Engineer: How does an antibody grip a surface where exposed hydrophobic side chains lie among arginines, lysines and a few acids? That is the problem at this largely helical site on bacterial large ribosomal subunit protein uL22.

The target is: MEVRSFARNAGIAPKKARVILDEIRGKRVDEAMALLRFMPTPHARLVAKAVRSAVANAENNYNLQPRTLRIAKAYVGHGMVYKRMLPRARGRADQMRRRRSNITIVVSEQER

The starting Fv is: VH: QITLKESGPTLVKPTQTLTLTCTFSGFSISEVFISASWIRQPPGKALEWLASIYWTDLKLYNPSLKSRLTVTKDTSKNQVVLTMTNMDPVDTATYYCARGYMDVIDYWGQGTLVTVSS VL: DIQMTQSPSSLSTSVGDRVTITCRASQDIYDFLAWYQQKPGKAPKLLIYDGSTLQSGVASRFSGSGSGTDFTFTISSLQPEDVATYFCQQSLESPLTFGQGTKLEIK

In silico complex, binder last:
């Protein structure tokens, strides 16, 4: 049984999110949460929150035990793109693009 | 039912070492995703986080107090222990232990007042 | 360190009134913010985490909103049992930090 969470427009660029998701894909949820806690980037906390949401859905809605879960799927889509004007413009304001990500985490019970 | 109880001395003299124990009931501190934190509140002041210990035995300390703090756990007794060296009257506070589950602090103990004076 | 500034410091209002308390972070904490209720002589009680998620068993008159640096806690209709101090806490990074609290009283 697969249970998912969806984090819309998380404050992390898709390329950075993919690096973090690649590290946790296929792992047991307990291993993934520990790995995310030790990553030095605050972006790992955004991914950890998405994992927590999937685990909470599994526990609350399907009575699955969190310790039996693994990351079955973990992927990112492009979210909103924010434009910011920076004050360090040579005669005009600079535009900066702030990419956001739609993060999907799917958990399922471990085999065996 | 989940409960947490702080125990230890209520009066400590300056320069002494404080040792506080938190005893957990209704769950095991060795369960995955469980963390324990120590947080204090000086009279009339904001709460101040001191230390956390995770199910992986990772420990985190408030950098301003790190040299004075040690947190350990004893899974056989279902306890977490805080040691704080070189106590000073400014360390007078109510000391709380708290449980975290998946990085959310969801249960607190009732707290224990520790007074540091001559 | 991320500083949490909470306002107002105290509030006195009537039963049935809408209560609003704000919390500001010194930097972007996304939605890594919790709200606690603490009655005198008692342990803090978690009401809201992740900015807006209501903790299980908490009355629906409590709500939270906001993200980034500005957060709002609301009691839709104040009840007598809601007399307490309320404080926010950021959970993005260590050291975990707390707002100074808002003491809520009934007129």
């Amino acid at each position: 049984m697969e249970v998912r969470s969806f984090a819309r427009n998380a404050g992390i660029a898709p390329k950075k999110a993919r690096v973090i998701l690649d590290e946790i894909r296929g792992k047991r949820v307990d291993e993934a949460m520990a790995l995310l806690r030790f990553m030095p980037t605050p972006h790992a906390r955004l991914v950890a929150k998405a994992v927590r949401s999937a685990v909470a859905n599994a526990e609350n809605n399907y009575n699955l035990q969190p310790r039996t879960l693994r990351i079955a799927k973990a992927y990112v889509g492009h979210g909103m793109v924010y434009k910011r004007m920076l004050p360090r413009a040579r005669g005009r304001a600079d535009q900066m693009r702030r990419r956001r990500s739609n993060i999907t985490i799917v958990v399922s019970e471990q085999e065996r | 039912q989940i409960t947490l109880k702080e125990s230890g001395p209520t009066l400590v003299k300056p320069t002494q070492t404080l040792t506080l124990t938190c005893t957990f009931s209704g769950f095991s501190i060795s369960e995955v995703f469980i963390s324990a934190s120590w947080i204090r509140q000086p009279p009339g002041k904001a709460l101040e986080w001191l230390a956390s210990i995770y199910w992986t035995d990772l420990k985190l300390y408030n950098p301003s107090l790190k040299s004075r703090l040690t947190v350990t756990k004893d899974t056989s007794k279902n306890q977490v222990v805080l040691t704080m060296t070189n106590m000073d009257p400014v360390d007078t506070a109510t000391y709380y232990c708290a449980r975290g589950y998946m990085d959310v602090i969801d249960y607190w103990g009732q707290g224990t007042l520790v007074t540091v004076s001559s | 360190d991320i500083q949490m500034t909470q306002s107002p410091s105290s509030l006195s209002t009537s039963v049935g009134d809408r209560v609003t308390i704000t919390c500001r972070a010194s930097q972007d904490i996304y939605d890594f913010l919790a709200w606690y209720q603490q009655k005198p002589g008692k342990a803090p009680k978690l009401l809201i985490y992740d900015g807006s998620t209501l903790q299980s068993g908490v009355a629906s008159r409590f709500s939270g909103s906001g993200s980034g640096t500005d957060f709002t806690f609301t009691i839709s209709s104040l009840q007598p049992e809601d007399v307490a101090t309320y404080f926010c806490q950021q959970s993005l990074e260590s050291p975990l930090t707390f707002g100074q609290g808002t003491k809520l009283e009934i007129k």

Analyst: All structures and binding outcomes here are computational estimates, with no measurement behind them. H: and L: mark the binder's heavy and light chains, each numbered sequentially, and target residues have no prefix. Each variant is compared with the template, the best design so far.

Engineer: In CDR-H1, H:F33 rests against V29, D30, M33 and P66. What does H:F33L do?

Analyst: It is predicted to improve binding and becomes the template. Leucine keeps all but V29, while hydrogen bonds form from H:W55 to the D30 backbone and from H:Y101 to E59. The smaller side chain may let nearby loops settle closer.

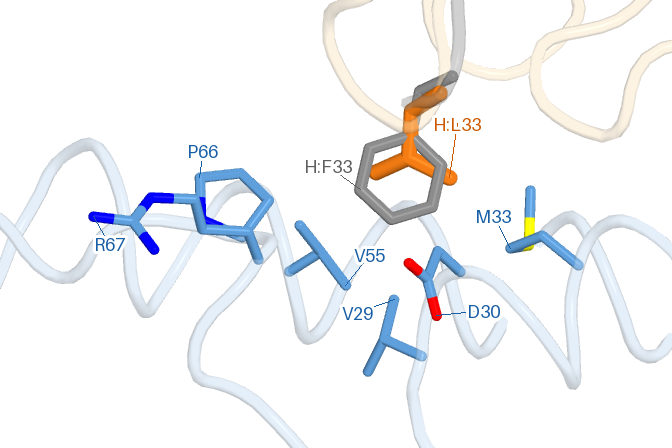
H:F33L beside V29, D30, M33 and P66, with the old side chain gray, the new one orange and target residues blue. Each close-up shows one of several predicted models, with close polar atoms joined by dashes; the discussion ignores those that don't recur across predictions.

Engineer: And H:V104L + L:Y30K + L:S91R + L:L96R? H:V104 touches R52, L:Y30 meets G11 and L46, the L:S91 backbone hydrogen-bonds to R45, and L:L96 has no stable partner.

Analyst: The set is predicted to impair binding. The new arginines approach R52 and R37, L:K30 loses G11, H:L104 loses R52, and H:M102 loses its backbone bond to R52. Together, three added positive charges probably suit this basic surface poorly.

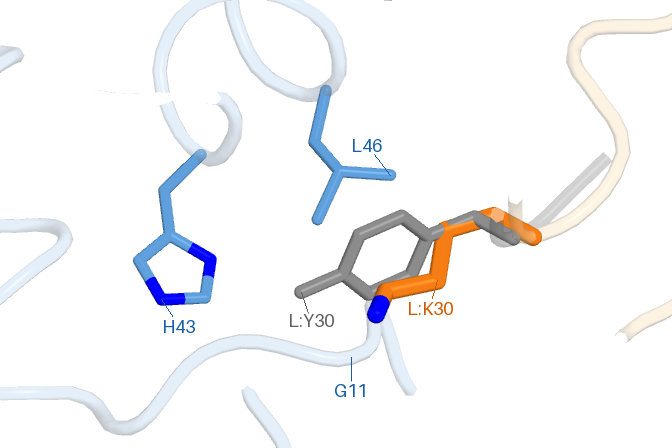
L:Y30K near G11, H43 and L46.

Engineer: What about H:L60N + L:Y30P + L:S91F + L:S94D? H:L60 contacts F38, and L:S94 grazes R37.

Analyst: The predicted effect is neutral. L:D94 forms a salt bridge with R37 and L:F91 keeps the backbone bond, but H:N60 leaves F38 and L:P30 leaves G11. Gains and losses may cancel.

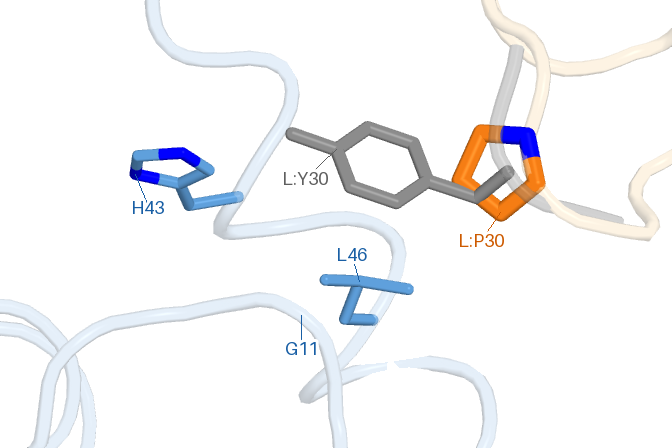
L:Y30P near G11, H43 and L46.

Engineer: H:L58, in CDR-H2, also lies against F38. How does H:L58I fare?

Analyst: Predicted binding is unchanged. Isoleucine, similar in size and hydrophobicity, keeps that contact.

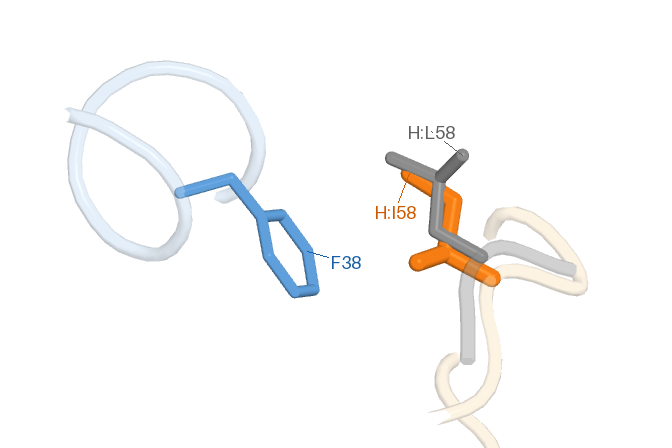
H:L58I beside F38.

Engineer: Consider H:L33Y + H:Y54W + H:W55V + H:M102W. The old residues cover D30, M33, A34 and P66, with H:Y54 on R37 and F38, and H:M102 on R52 and V55.

Analyst: This is predicted to be strongly deleterious. The complex cannot be modelled reliably, so the new contacts are unknown. Enlarging three interface residues while shrinking another may spoil the fit.

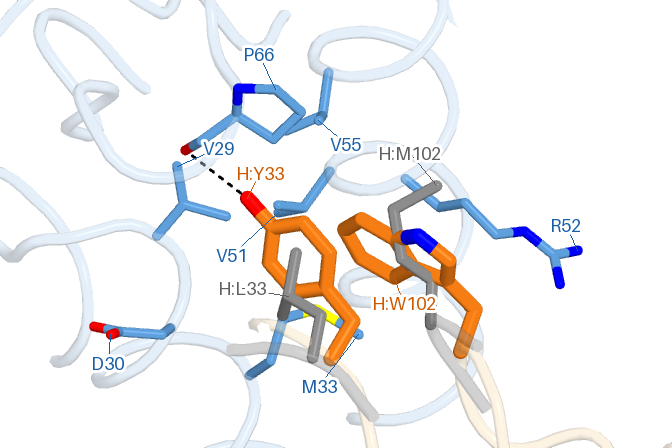
H:M102W + H:L33Y with D30, M33, R52, V55 and P66.

Engineer: H:V32 touches D30 and R67. What happens with H:V32S + H:L33F + L:Y30D + L:L96A?

Analyst: It is predicted to be neutral. H:S32 hydrogen-bonds to D30 and H:F33 adds V29 and R67, perhaps offsetting the lost H:W55 and H:Y101 hydrogen bonds. L:D30 retains only L46, and L:A96 finds no lasting contact.

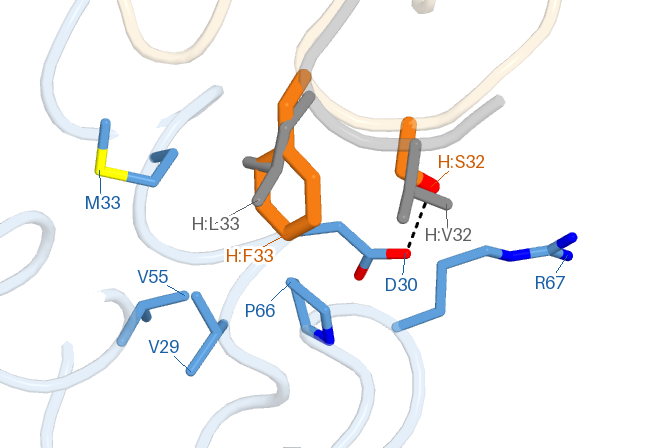
H:L33F + H:V32S near V29, D30, M33, P66 and R67.

Engineer: What does H:L33G do, where leucine meets D30, M33 and P66?

Analyst: It is predicted to impair binding severely. Those contacts vanish, along with the H:W55 bond to D30. This patch appears to need a substantial hydrophobic side chain, and glycine may also loosen the loop.

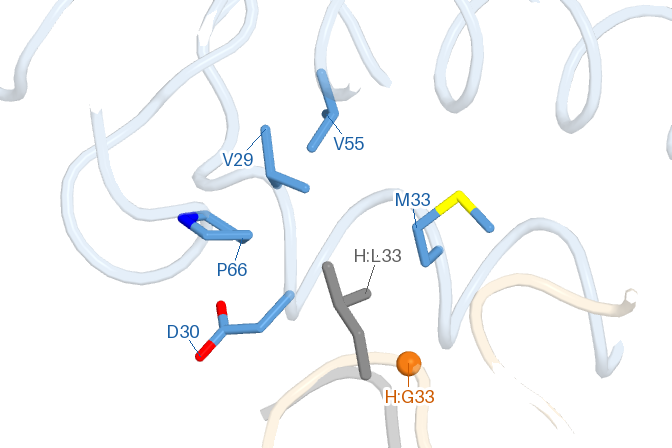
H:L33G near D30, M33 and P66.

Engineer: And L:S94T, in CDR-L3, where serine only brushes R37?

Analyst: No change in binding is predicted. Threonine, another small uncharged alcohol, makes the same marginal contact.

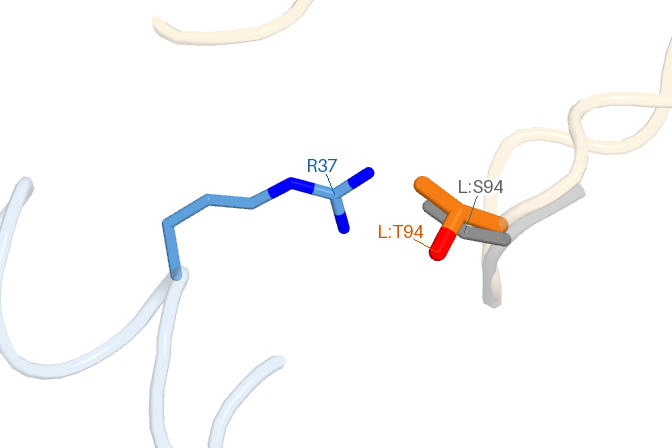
L:S94T beside R37.

Engineer: In CDR-L1, L:Y30 spans G11 and L46. What about L:Y30T alone?

Analyst: That replacement is predicted to be deleterious. Threonine misses G11 and scarcely reaches L46, suggesting that reach matters. Proline and aspartate also missed G11 in neutral variants, but they kept L46 and came with other changes.

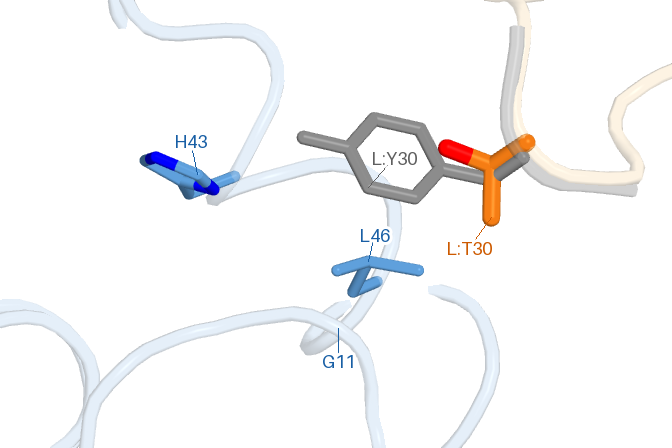
L:Y30T near G11, H43 and L46.

Engineer: Take H:Y54E + H:T56M + L:D31W + L:F32L. H:Y54 hydrogen-bonds to R37, H:T56 skims A34, L:D31 pairs with K49, and L:F32 lies across R45, L46 and K49.

Analyst: These are predicted to impair binding greatly. H:E54 gains a salt bridge to R37 and H:M56 reaches D30 and E31. However, L:W31 trades its salt bridge for packing against L46 and K49, and L:L32 makes only glancing contacts. The light-chain losses may dominate, though neither is isolated.

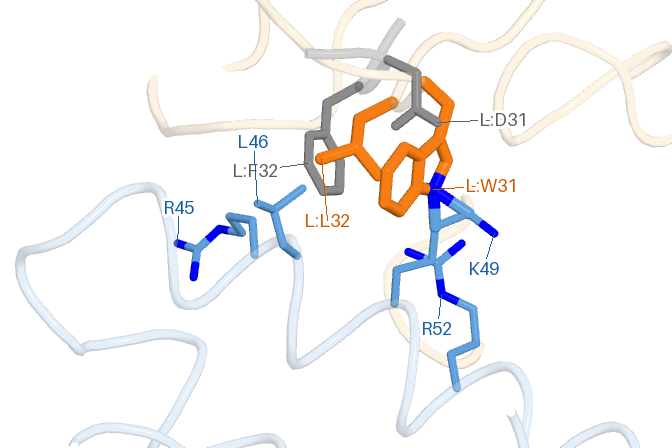
L:F32L + L:D31W with R45, L46, K49 and R52.

Engineer: L:L96 makes no consistent target contact. What does L:L96R do by itself?

Analyst: It is predicted to be neutral, although the arginine sits near R37 and R45. So it does not, alone, account for the earlier setback with three added positive charges.

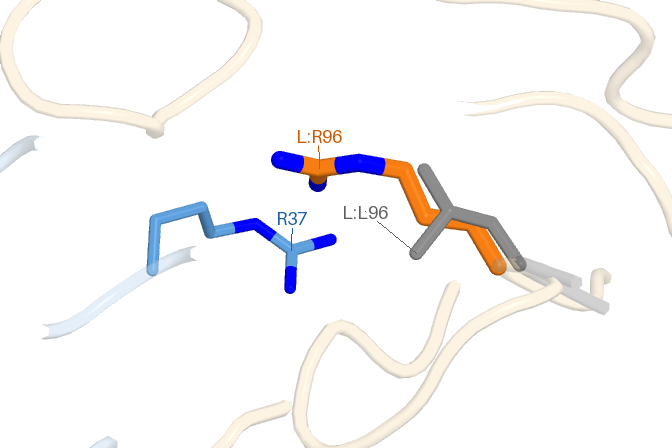
L:L96R near R37.

Engineer: How about H:Y54L, where tyrosine bonds to R37 and contacts both R37 and F38?

Analyst: Binding is predicted to stay about level. Leucine keeps only the packing against R37, so the tyrosine's hydrogen bond seems dispensable.

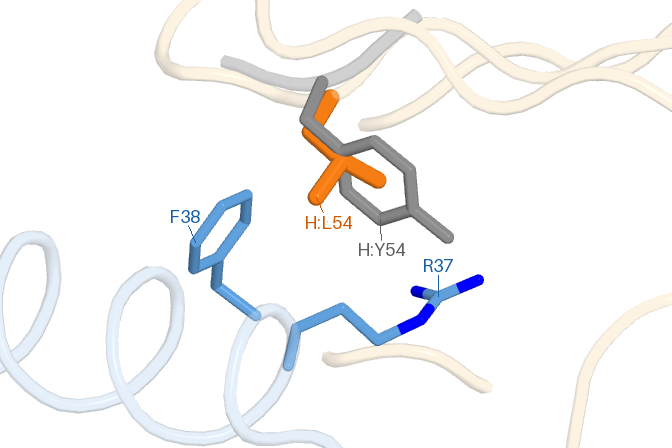
H:Y54L beside R37 and F38.

Engineer: Back at the leucine touching F38, what does H:L58G do?

Analyst: It is predicted to be beneficial and joins H:F33L in the template. Glycine hardly contacts F38, so the contacts do not explain the gain.

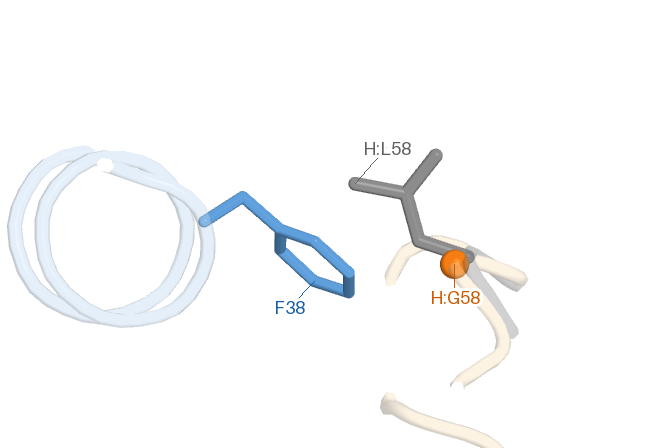
H:L58G beside F38.

Engineer: H:L33 now touches D30 and M33. What follows from H:L33F?

Analyst: The reversal is predicted to impair binding. Phenylalanine adds V29 and P66, but the H:Y101 bond to E59 disappears. The ring's extra packing may come at a cost to a neighboring loop.

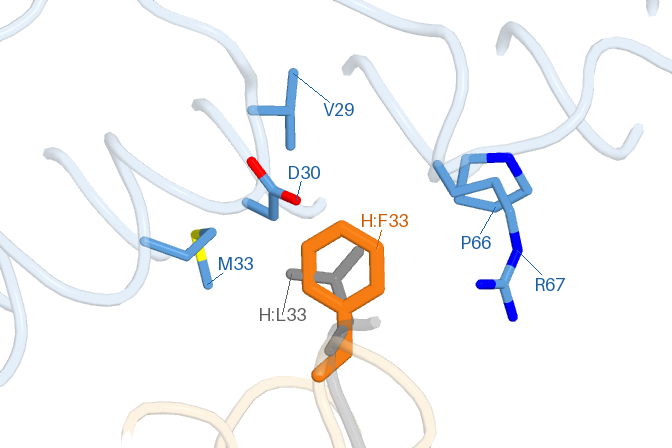
H:L33F near V29, D30, M33 and P66.

Engineer: And H:V32S + H:L33F + L:Y30E + L:S94D? Here H:V32 meets D30 and R67, L:Y30 meets G11 and L46, and L:S94 has no regular partner.

Analyst: The combination is predicted to improve binding, and all four enter the template. L:E30 keeps L46, hydrogen-bonds to the G11 backbone and forms a salt bridge with R100. L:D94 bridges R37 and R45. H:S32 bonds to D30 and H:F33 adds V29 and P66, while the H:W55 and H:Y101 hydrogen bonds go. The new charge pairs plausibly outweigh the phenylalanine's cost, but no single replacement can take the credit.

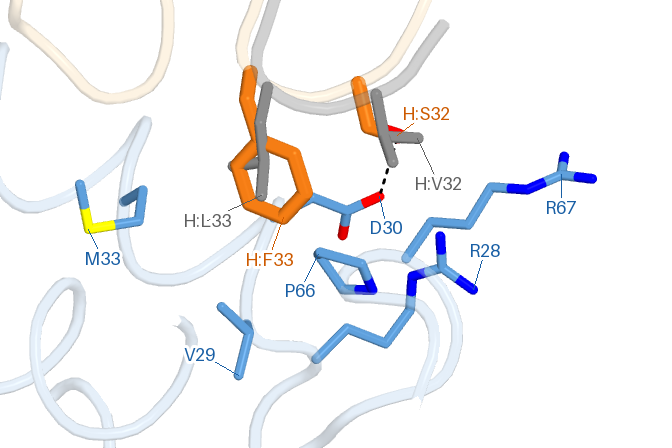
H:L33F + H:V32S with V29, D30, M33, P66 and R67.

Engineer: What of H:D103G + L:E30Y + L:L92W + L:E93M? H:D103 lightly contacts M33, R37, A48 and R52. L:L92 and L:E93 touch P42, and L:L92 also holds R45 by packing and a backbone bond.

Analyst: This is predicted to be neutral, so the template stays. L:W92 adds H43 and L46 but loses the backbone bond, while L:Y30 holds G11 but gives up L46 and R100. L:M93 keeps P42, and H:G103 just grazes R52. Broader packing may balance the lost polar interactions.

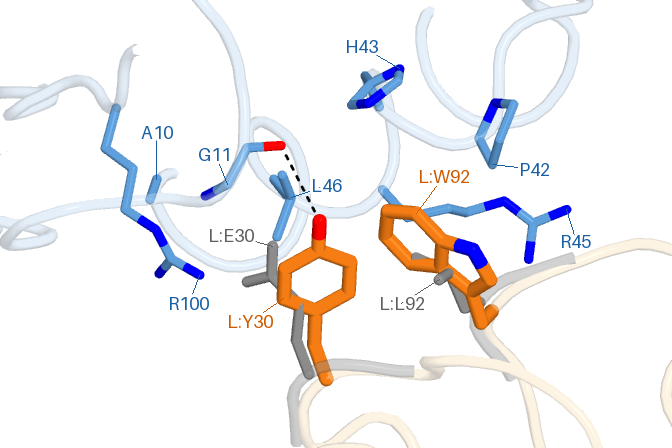
L:L92W + L:E30Y with G11, P42, H43, R45, L46 and R100.

Engineer: How does H:V104Q + L:E30S + L:D50S + L:D94E compare? H:V104 brushes R52, while L:D50, in CDR-L2, pairs with R52 and leans on K49.

Analyst: It is predicted to be deleterious. L:E94 preserves both salt bridges and H:D103 gains one to R37, but the serines give up those to R100 and R52, and H:Q104 has no stable contact. Losing the two acids is the likeliest cause.

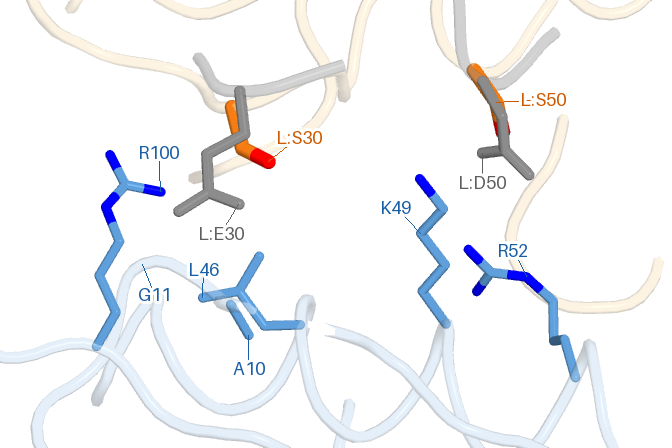
L:E30S + L:D50S with G11, L46, K49, R52 and R100.

Engineer: Which design ranks highest overall?

Analyst: The one carrying H:V32S + H:L58G + L:Y30E + L:S94D, with the original H:F33 restored. It is predicted to bind far better than the start, with a confidently modelled interface.

Its sequence is: VH: QITLKESGPTLVKPTQTLTLTCTFSGFSISESFISASWIRQPPGKALEWLASIYWTDGKLYNPSLKSRLTVTKDTSKNQVVLTMTNMDPVDTATYYCARGYMDVIDYWGQGTLVTVSS VL: DIQMTQSPSSLSTSVGDRVTITCRASQDIEDFLAWYQQKPGKAPKLLIYDGSTLQSGVASRFSGSGSGTDFTFTISSLQPEDVATYFCQQSLEDPLTFGQGTKLEIK

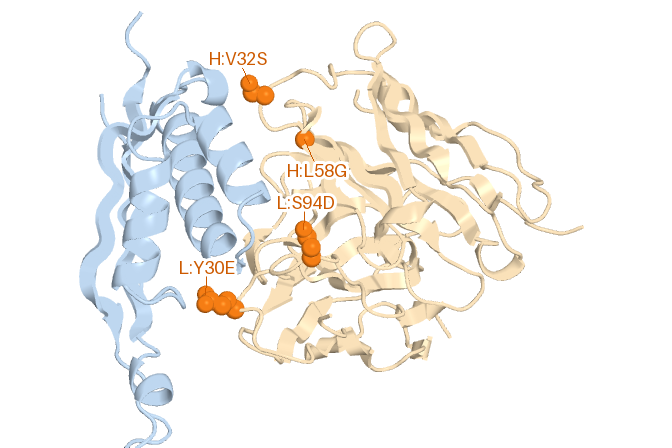
The final complex, with the target pale blue, the binder pale orange and side chains that differ from the start as orange spheres.

Engineer: So what does this target want from a binder?

Analyst: The predictions favor light-chain acids facing its basic residues: L:E30 at R100, L:D31 at K49, L:D50 at R52, and L:D94 at R37 and R45. Between them, aromatic L:F32 and hydrophobic L:L92 cover the stretch from P42 to K49.

On the heavy chain, they favor a sizable hydrophobic residue at H:33 against M33. Leucine wins the direct comparisons, although phenylalanine serves in the best design, beside H:S32 bonding to D30. H:M102 covers M33, R52 and V55, H:54 accepts tyrosine or leucine against R37, and glycine is preferred at H:58.

They disfavor glycine at H:33 and threonine at L:30. On the less specific evidence of combined replacements, they also argue against adding several positive charges, removing paired acids, shrinking L:F32, or resizing several central heavy-chain residues at once.